# Fitting a minibinder to a HAD family hydrolase

The binder covers a beta strand, with its neighbouring helices and loops, on a HAD family hydrolase from Hypocreales. All structures and binding outcomes here are computed predictions, not measurements.

Target: MEPTRTKVIYFDLDGTLFDHDHSLRQAISAIHKKYSAPTEKTIEGNKADTRKIHLIFRSLGLPKPSLDEVQQVRDAYRALYRANRRPTAGSVETLVRLRERGYRIGIITNGQIQGQTEKAKAIGILHLTDRIITSEEAGHRKPDRRIFQYAIEQLGTNP

Starting 71-residue minibinder: MEVELVYIKKLSRNKVRVYIIDKNANVLKEEDVEYDPDEPSEKTVEYGKGKSVVLIEAKNELPFAAEDVES

The predicted pose of the binder on its target:
Amino acid sequence: MEPTRTKVIYFDLDGTLFDHDHSLRQAISAIHKKYSAPTEKTIEGNKADTRKIHLIFRSLGLPKPSLDEVQQVRDAYRALYRANRRPTAGSVETLVRLRERGYRIGIITNGQIQGQTEKAKAIGILHLTDRIITSEEAGHRKPDRRIFQYAIEQLGTNP
Amino acid sequence: MEVELVYIKKLSRNKVRVYIIDKNANVLKEEDVEYDPDEPSEKTVEYGKGKSVVLIEAKNELPFAAEDVES
């Protein structure tokens, strides 16, 4: 006898439930504070590797950074990004409402299991979700159909 | 063909991309839905003849799928 399925909805994480732009803007404040040359468009992505730090300095018209400056900027960037994690406006309320309506709620996200789980916990939505599917776990990234196939298979195995 | 899951990705302040996906991971429908977070309304995404998913909107919330509708 087959069980009756509940309604299921999945969300993206970064930019959908998690306010990535807020964390990014706060993280670039490390450069702004140090060098008084802010630009909200300069930093692409959420990684502060050495090459990207050099490109950021160049785009801001700043001198080439020393190795110590690179390390300081990288550390400050990551710390500020993490300290300013928040949900997008309305996300928590939406998830609470869906749970009240009996939906099964999941997240499908490109990223590592530990990192994406910590984002969901930090913004207070982990306990509101029934499953987080990461590309690390699935072995496939969005938009590859196989990450969605993996997510569907997990619904059949984890009531 | 029946809906197995609905996947929602926010594209901007007032736009989401909705994916309606069957049990074999086929995307039956991929549609960009504009909405006004200040003026909520229901939206319908058709994915087959007489088959739709209703997106419910509430003020300052993400649209979300509420029902799988057949007619």
């Amino acid at each position: 006898m087959e069980p009756t399925r509940t309604k299921v909805i999945y969300f993206d994480l970064d930019g959908t439930l998690f306010d990535h732009d807020h964390s990014l803007r706060q993280a670039i404040s490390a450069i702004h504070k140090k060098y008084s040359a802010p630009t909200e468009k300069t930093i692409e992505g959420n990684k502060a590797d050495t090459r990207k730090i050099h490109l950021i300095f160049r785009s801001l018209g700043l001198p080439k950074p020393s190795l110590d400056e690179v390390q300081q900027v990288r550390d400050a960037y990551r710390a500020l990004y993490r300290a300013n994690r928040r949900p997008t406006a309305g996300s928590v309320e939406t998830l609470v409402r869906l749970r009240e309506r009996g939906y099964r709620i999941g997240i499908i996200t490109n990223g590592q299991i530990q990192g994406q789980t910590e984002k969901a916990k930090a913004i207070g939505i982990l306990h509101l979700t029934d499953r987080i599917i990461t590309s690390e776990e699935a072995g496939h990234r969005k938009p590859d159909r196989r990450i969605f196939q993996y997510a569907i298979e997990q619904l059949g195995t984890n009531p | 063909m029946e809906v197995e899951l609905v996947y929602i990705k926010k594209l901007s302040r007032n736009k989401v991309r909705v994916y309606i996906i069957d049990k074999n991971a086929n995307v039956l429908k991929e549609e960009d839905v504009e909405y006004d977070p200040d003026e909520p309304s229901e939206k319908t995404v058709e994915y087959g003849k007489g088959k739709s998913v209703v997106l419910i909107e509430a003020k300052n919330e993400l649209p979300f799928a509420a029902e799988d509708v057949e007619s």

Each round mutates the template, the best binder so far. Mutations carry forward only when a variant becomes the new template.

## Y7->N/I56->N/A58->T/L62->M

Binder Y7 sits among target Y10, F11, D12, I108, K142 and F148. Binder L62 meets target F11 and T94, while binder I56 and A58 graze arginines. What follows from replacing all four?

Predicted affinity holds level. N7 hydrogen-bonds to target Y10 and D12, T58 to target R97, and M62 keeps target F11. The new bonds may offset the lost ring.

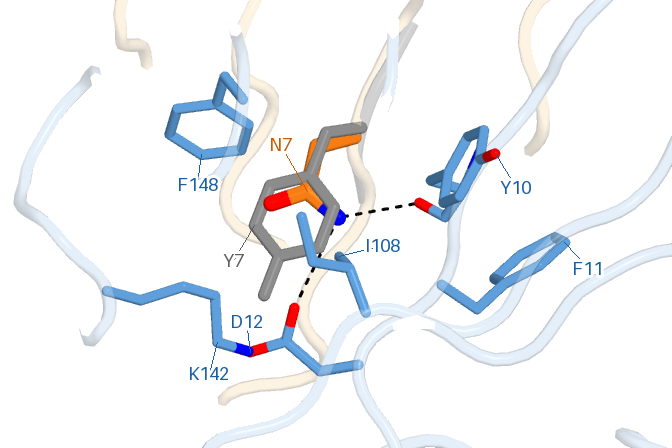
Y7->N near target Y10, D12 and F148, with the old side chain gray, the new orange and target residues blue. Only one of the repeated predictions is pictured each time, with dashes for its possible hydrogen bonds; the text goes by what most predictions agree on, which may be fewer bonds.

## E4->P

E4, in the binder's first strand, rests against target I152. How does proline fare?

The prediction hardly moves. P4 makes no lasting contact, suggesting that this one is dispensable.

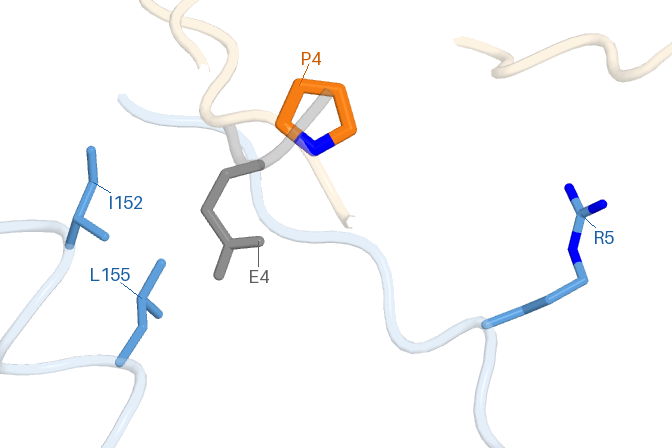
E4->P near target R5, I152 and L155.

## L5->I/D22->S/L62->F/A65->I

Binder L5 touches target Y10, D22 grazes target I152, L62 meets target F11 and T94, and A65's backbone bonds to target Y103. What do these mutations do?

They leave predicted affinity similar. F62 spreads onto target T16, L17, G90 and S91, I5 adds target I152, and I65 trades its bond for target I9. Broader contact need not mean a better fit.

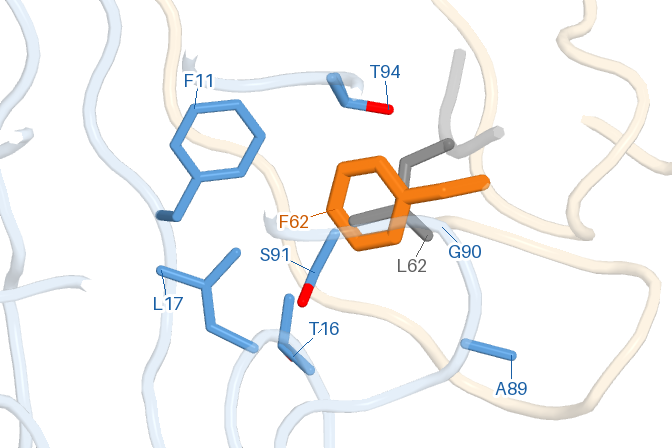
L62->F near target F11, T16 and T94.

## V6->D/I21->F/N24->Y/A25->L

Binder V6 pairs its backbone with target Y10, binder I21 and A25 cover target F148, and N24 skims target R145. What happens when all four change?

A large predicted loss results, with no reliable placement of the binder. Aspartate may disturb strand pairing, or the bulkier residues may crowd the target helix.

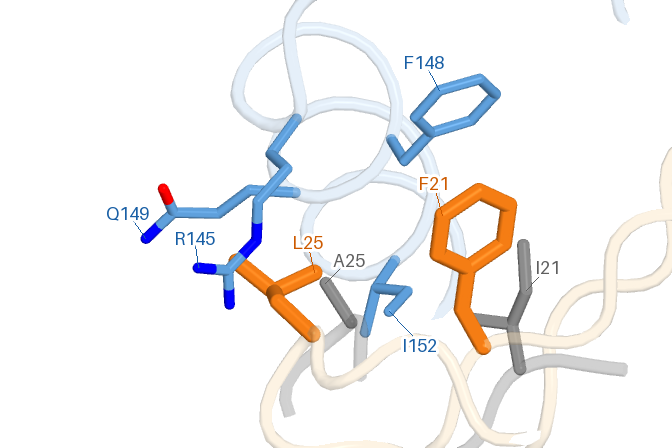
A25->L and I21->F near target F148, Q149 and I152.

## L5->P/Y7->F/I8->K/E67->R

Binder L5, Y7 and I8 line the target strand around Y10, while binder E67 grazes target K7 and Y103. How does this set compare?

Predicted affinity is far lower, and the binding position is uncertain. Proline within a paired strand and lysine at a hydrophobic contact are plausible causes, though neither is isolated.

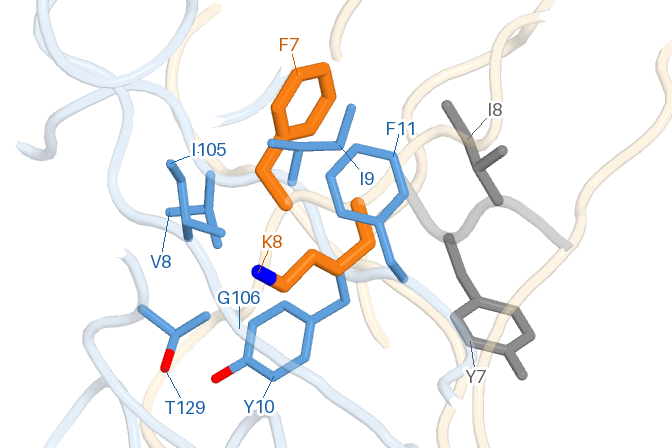
Y7->F and I8->K, overlaid on the earlier pose, near target I9, Y10 and F11.

## E4->Q/L5->H/A66->Q/E67->S

Binder E4 and L5 touch target I152 and Y10, respectively. A66's backbone bonds to target Y103, which binder E67 skims. What is the combined effect?

There is no clear predicted change. H5 keeps target Y10 and adds target I152, perhaps compensating as Q4 and Q66 loosen their contacts.

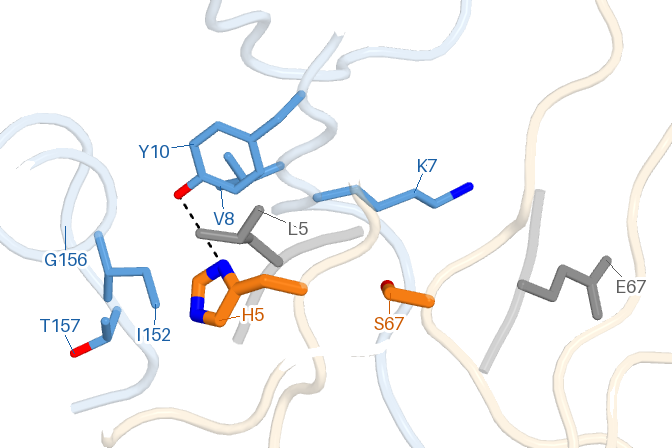
L5->H and E67->S with target K7, Y10 and I152.

## E61->D

Binder loop residue E61 touches target E93 and forms a salt bridge with target R97. Does shortening it matter?

Predicted affinity stays about the same. D61 loses both contacts, so the bridge probably contributes little.

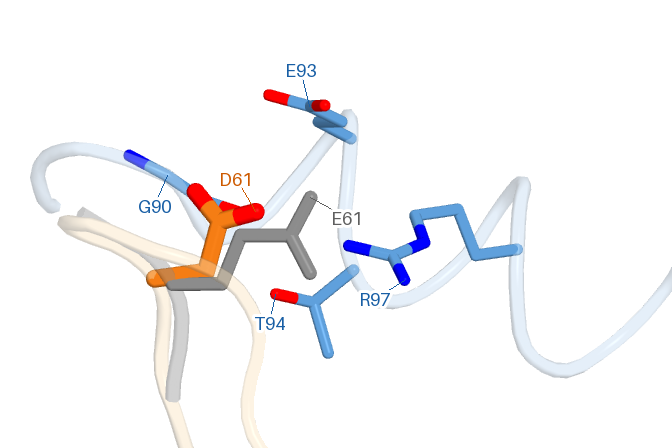
E61->D near target E93 and R97.

## E61->R

What about reversing the charge of binder E61, the partner of target R97?

Again the prediction is level. R61 pairs with target E93 but lies near the positive target R97, so attraction and repulsion may cancel.

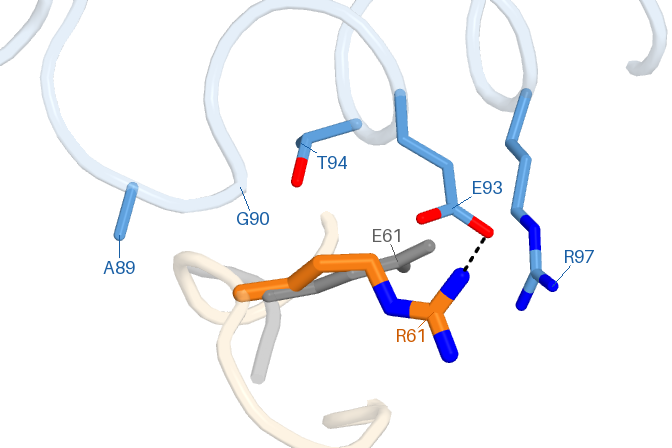
E61->R near target G90, E93 and R97.

## L5->M

Binder L5 leans on target Y10. What does flexible methionine do?

It brings no appreciable predicted gain. M5 also reaches target I108, F148 and I152, but binder A66 loses its bond to target Y103, possibly an even trade.

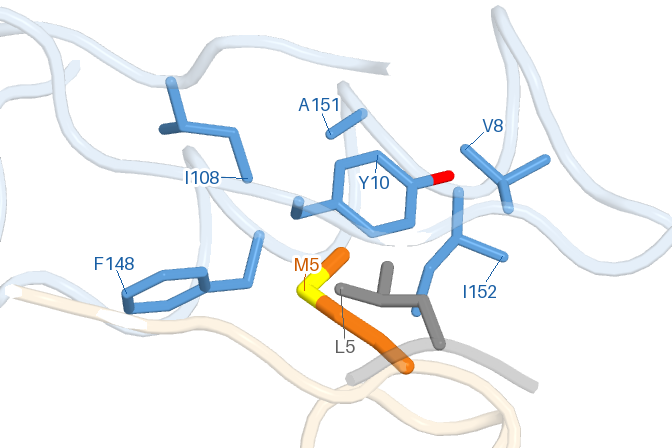
L5->M near target Y10, I108, F148 and I152.

## I8->V/I20->V/A25->G/L62->S

Binder I8 and L62 share target F11, A25 touches target F148 and Q149, and binder I20 has no stable partner. What if all four shrink?

Predicted affinity is lower. The binder shifts, V8 loses target I9, G25 only skims the helix and S62 disengages. Reduced hydrophobic packing is a likely cause.

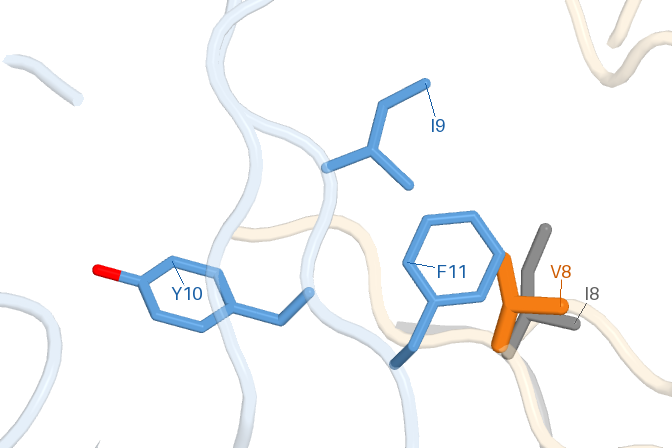
I8->V near target I9, Y10 and F11.

## E4->D/Y7->F/K23->P/E61->N

Binder Y7 hydrogen-bonds to target K142, binder E4 and K23 lie by target I152, and E61 pairs with target R97. Where does this combination land?

It roughly matches the template in predicted affinity. F7 keeps the ring's packing without the bond, while the other three make little contact. Opposing effects could be hidden here.

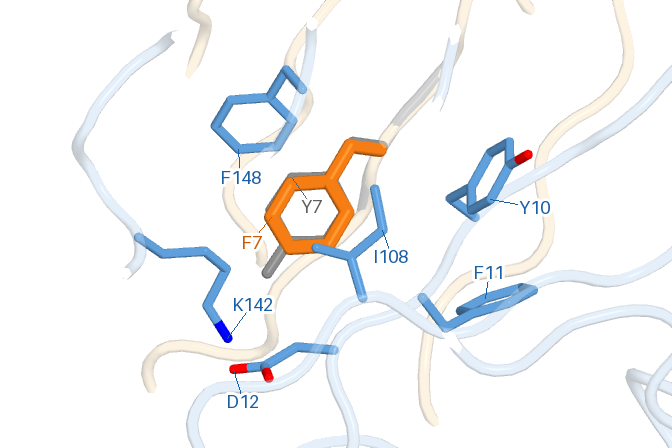
Y7->F near target Y10, K142 and F148.

## Y7->R/K9->F/D22->T/A66->F

Binder Y7 and K9 touch target D12, D22 grazes target I152, and A66 bonds to target Y103. How do the replacements fare?

Predicted affinity falls sharply. R7 forms a salt bridge with target D12 but sheds most packing and approaches target K142. That repulsion may outweigh F66's added contacts with target K7 and I9.

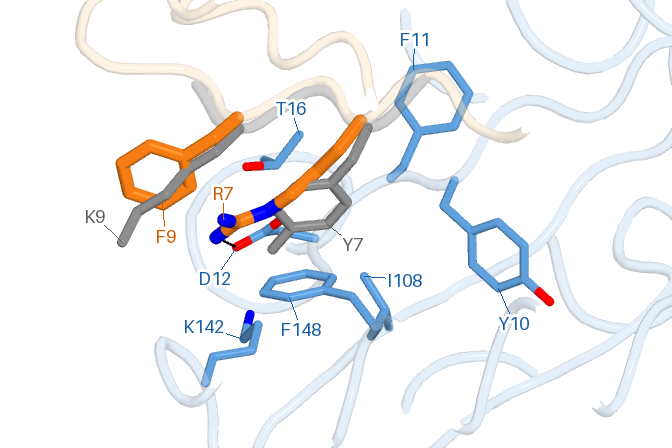
Y7->R and K9->F near target D12, K142 and F148.

## Y7->R/I8->Y/L62->I/A66->L

Binder Y7, I8 and L62 all touch target F11, and A66 bonds to target Y103. What does arginine do in this company?

The predicted loss is again large. R7 sits by target K142, Y8 loses target I9, and I62 leaves target F11. The recurring arginine is suspect, although never tested alone.

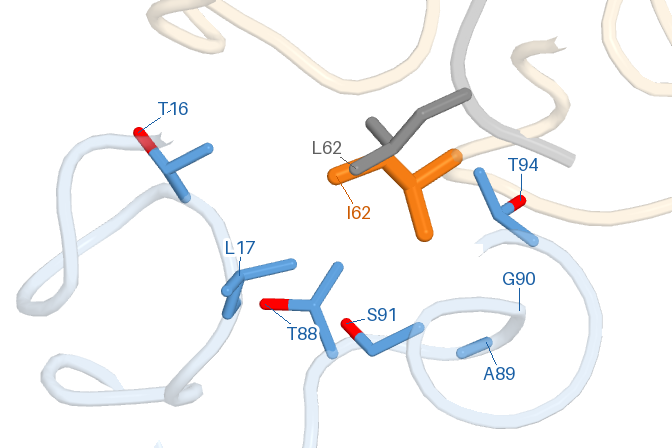
L62->I near target T16, T88 and T94.

## Y7->F

Binder Y7 nestles against target Y10, I108 and F148 and hydrogen-bonds to target K142. What if only its hydroxyl goes?

Predicted affinity is higher, and this becomes the template. F7 keeps all the packing. The largely hydrophobic pocket probably prefers a ring with no polar group to bury.

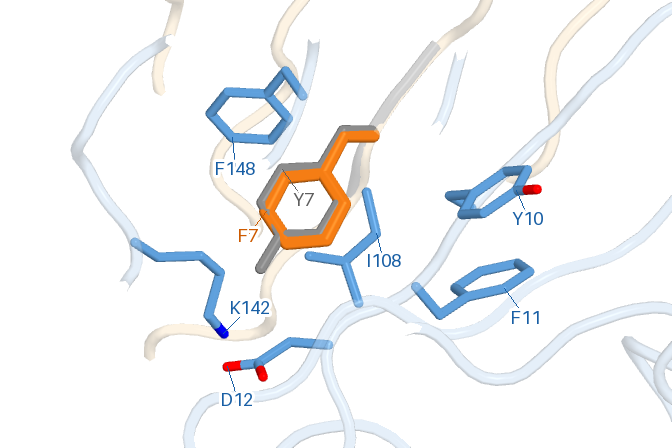
Y7->F near target Y10, I108, K142 and F148.

## I8->V/A25->G/L62->P/E67->Y

Binder I8 and L62 contact target F11, A25 meets target F148, and E67 now pairs with target K7. How does the new template respond?

It suffers a large predicted loss. The pose moves, P62 and Y67 disengage, and binder F64 leaves target L98 and R101. Proline, lacking a backbone hydrogen-bond donor, may upset the loop.

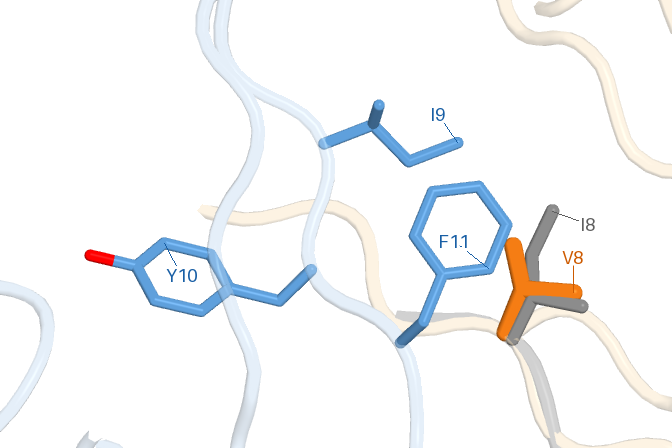
I8->V beside target I9, Y10 and F11.

## A25->G

Binder loop residue A25 touches target F148 and Q149. Does one methyl group matter?

Removing it lowers predicted affinity. G25 only brushes the helix, so lost packing or a looser loop may be responsible in this template.

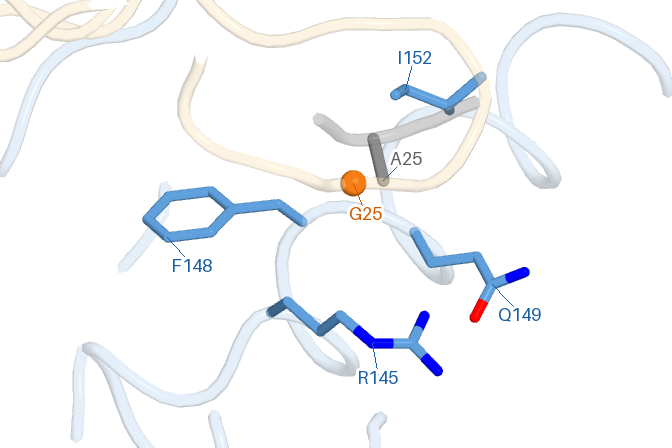
A25->G near target F148 and Q149.

## D68->V

D68, in the binder's last strand, has no stable target partner. What does valine change?

Predicted affinity is essentially unchanged, probably because V68 also stays out of the interface.

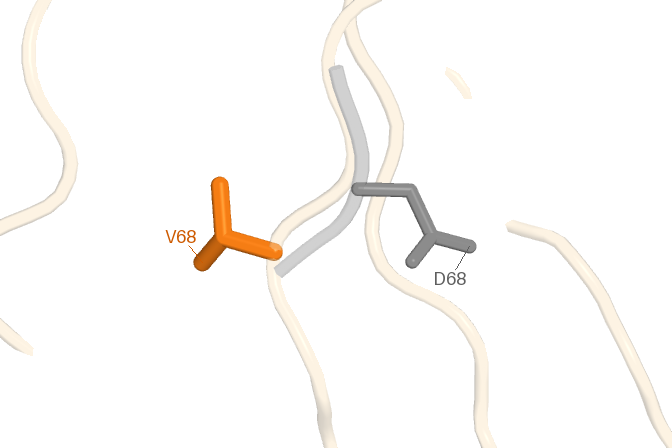
D68->V, with the old binder overlaid on the new pose and no target residue close enough to draw.

## V16->I/A25->G/E57->V/D68->V

Binder strand residues V16, E57 and D68 lack lasting target contacts, while A25 touches target F148 and Q149. What do these mutations do together?

They give a predicted gain and form the new template. None packs firmly on the target, but binder Y19 gains target F148, I21 gains target I152, and N26 bonds to target R145. The strand mutations may adjust the binder's sheet enough to outweigh glycine's cost, though no single one can be credited.

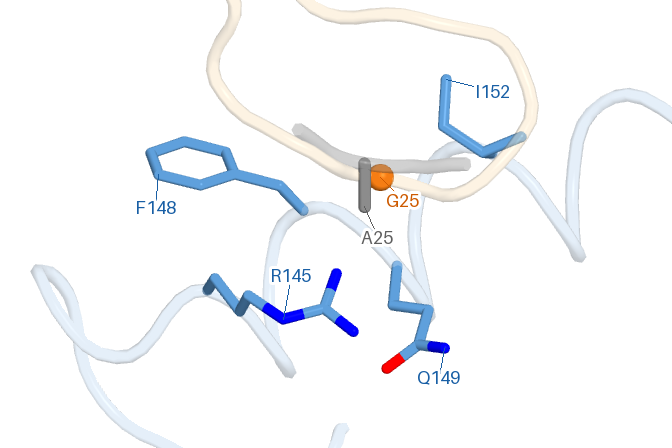
A25->G near target R145, F148 and I152.

## E61->Q/L62->F/P63->R/E67->D

Binder E61 pairs with target R97, L62 touches target F11, P63 grazes it, and E67 bridges target K7 and R101. What comes of changing all four?

Predicted affinity drops. R63 gains a salt bridge with target E93, but Q61 loses target R97, F62 loses target F11, and D67 loses target K7. Binder F64 also leaves the helix, and these losses probably add up.

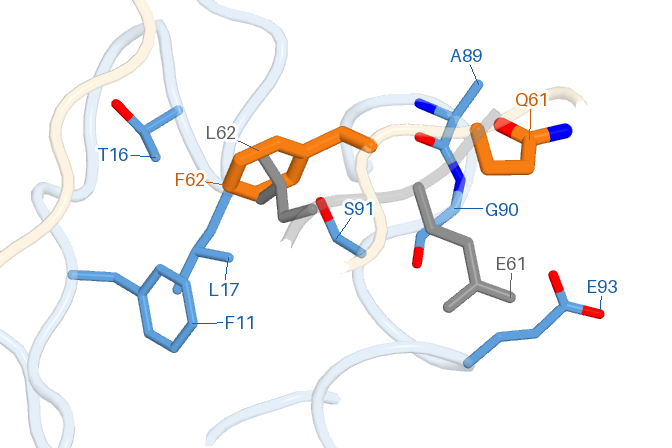
L62->F and E61->Q near target F11, T16, G90 and E93.

## What this target wants

The best design carries Y7->F/V16->I/A25->G/E57->V/D68->V, and its predicted affinity is far higher than the starting binder's.

Final sequence: MEVELVFIKKLSRNKIRVYIIDKNGNVLKEEDVEYDPDEPSEKTVEYGKGKSVVLIVAKNELPFAAEVVES

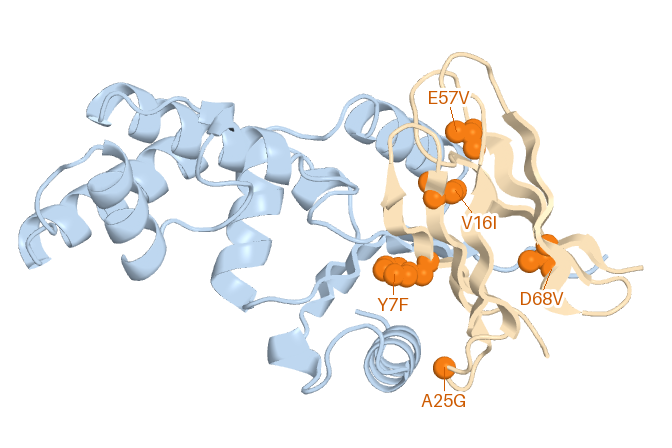
The final complex, with the target pale blue, the binder pale orange and side chains that differ from the start as orange spheres.

The predictions favor a binder strand whose V6 and I8 pair by their backbones with target V8, Y10 and D12. Phenylalanine is the best residue tried at binder position 7, and isoleucine at 8 covers target I9 and F11. Binder Y19 and I21 supply hydrophobic cover for target F148. On the other flank, binder L62 meets target F11 and T94, F64 lies against target R97 and R101, and E67 provides salt bridges.

Binder positions 4 and 61 tolerate varied residues, as does 5 apart from a set containing proline. The predictions argue against arginine at 7 and against glycine at 25 on its own. More tentatively, since these come only in combinations, they disfavor charges at 6 or 8 and serine or proline at 62.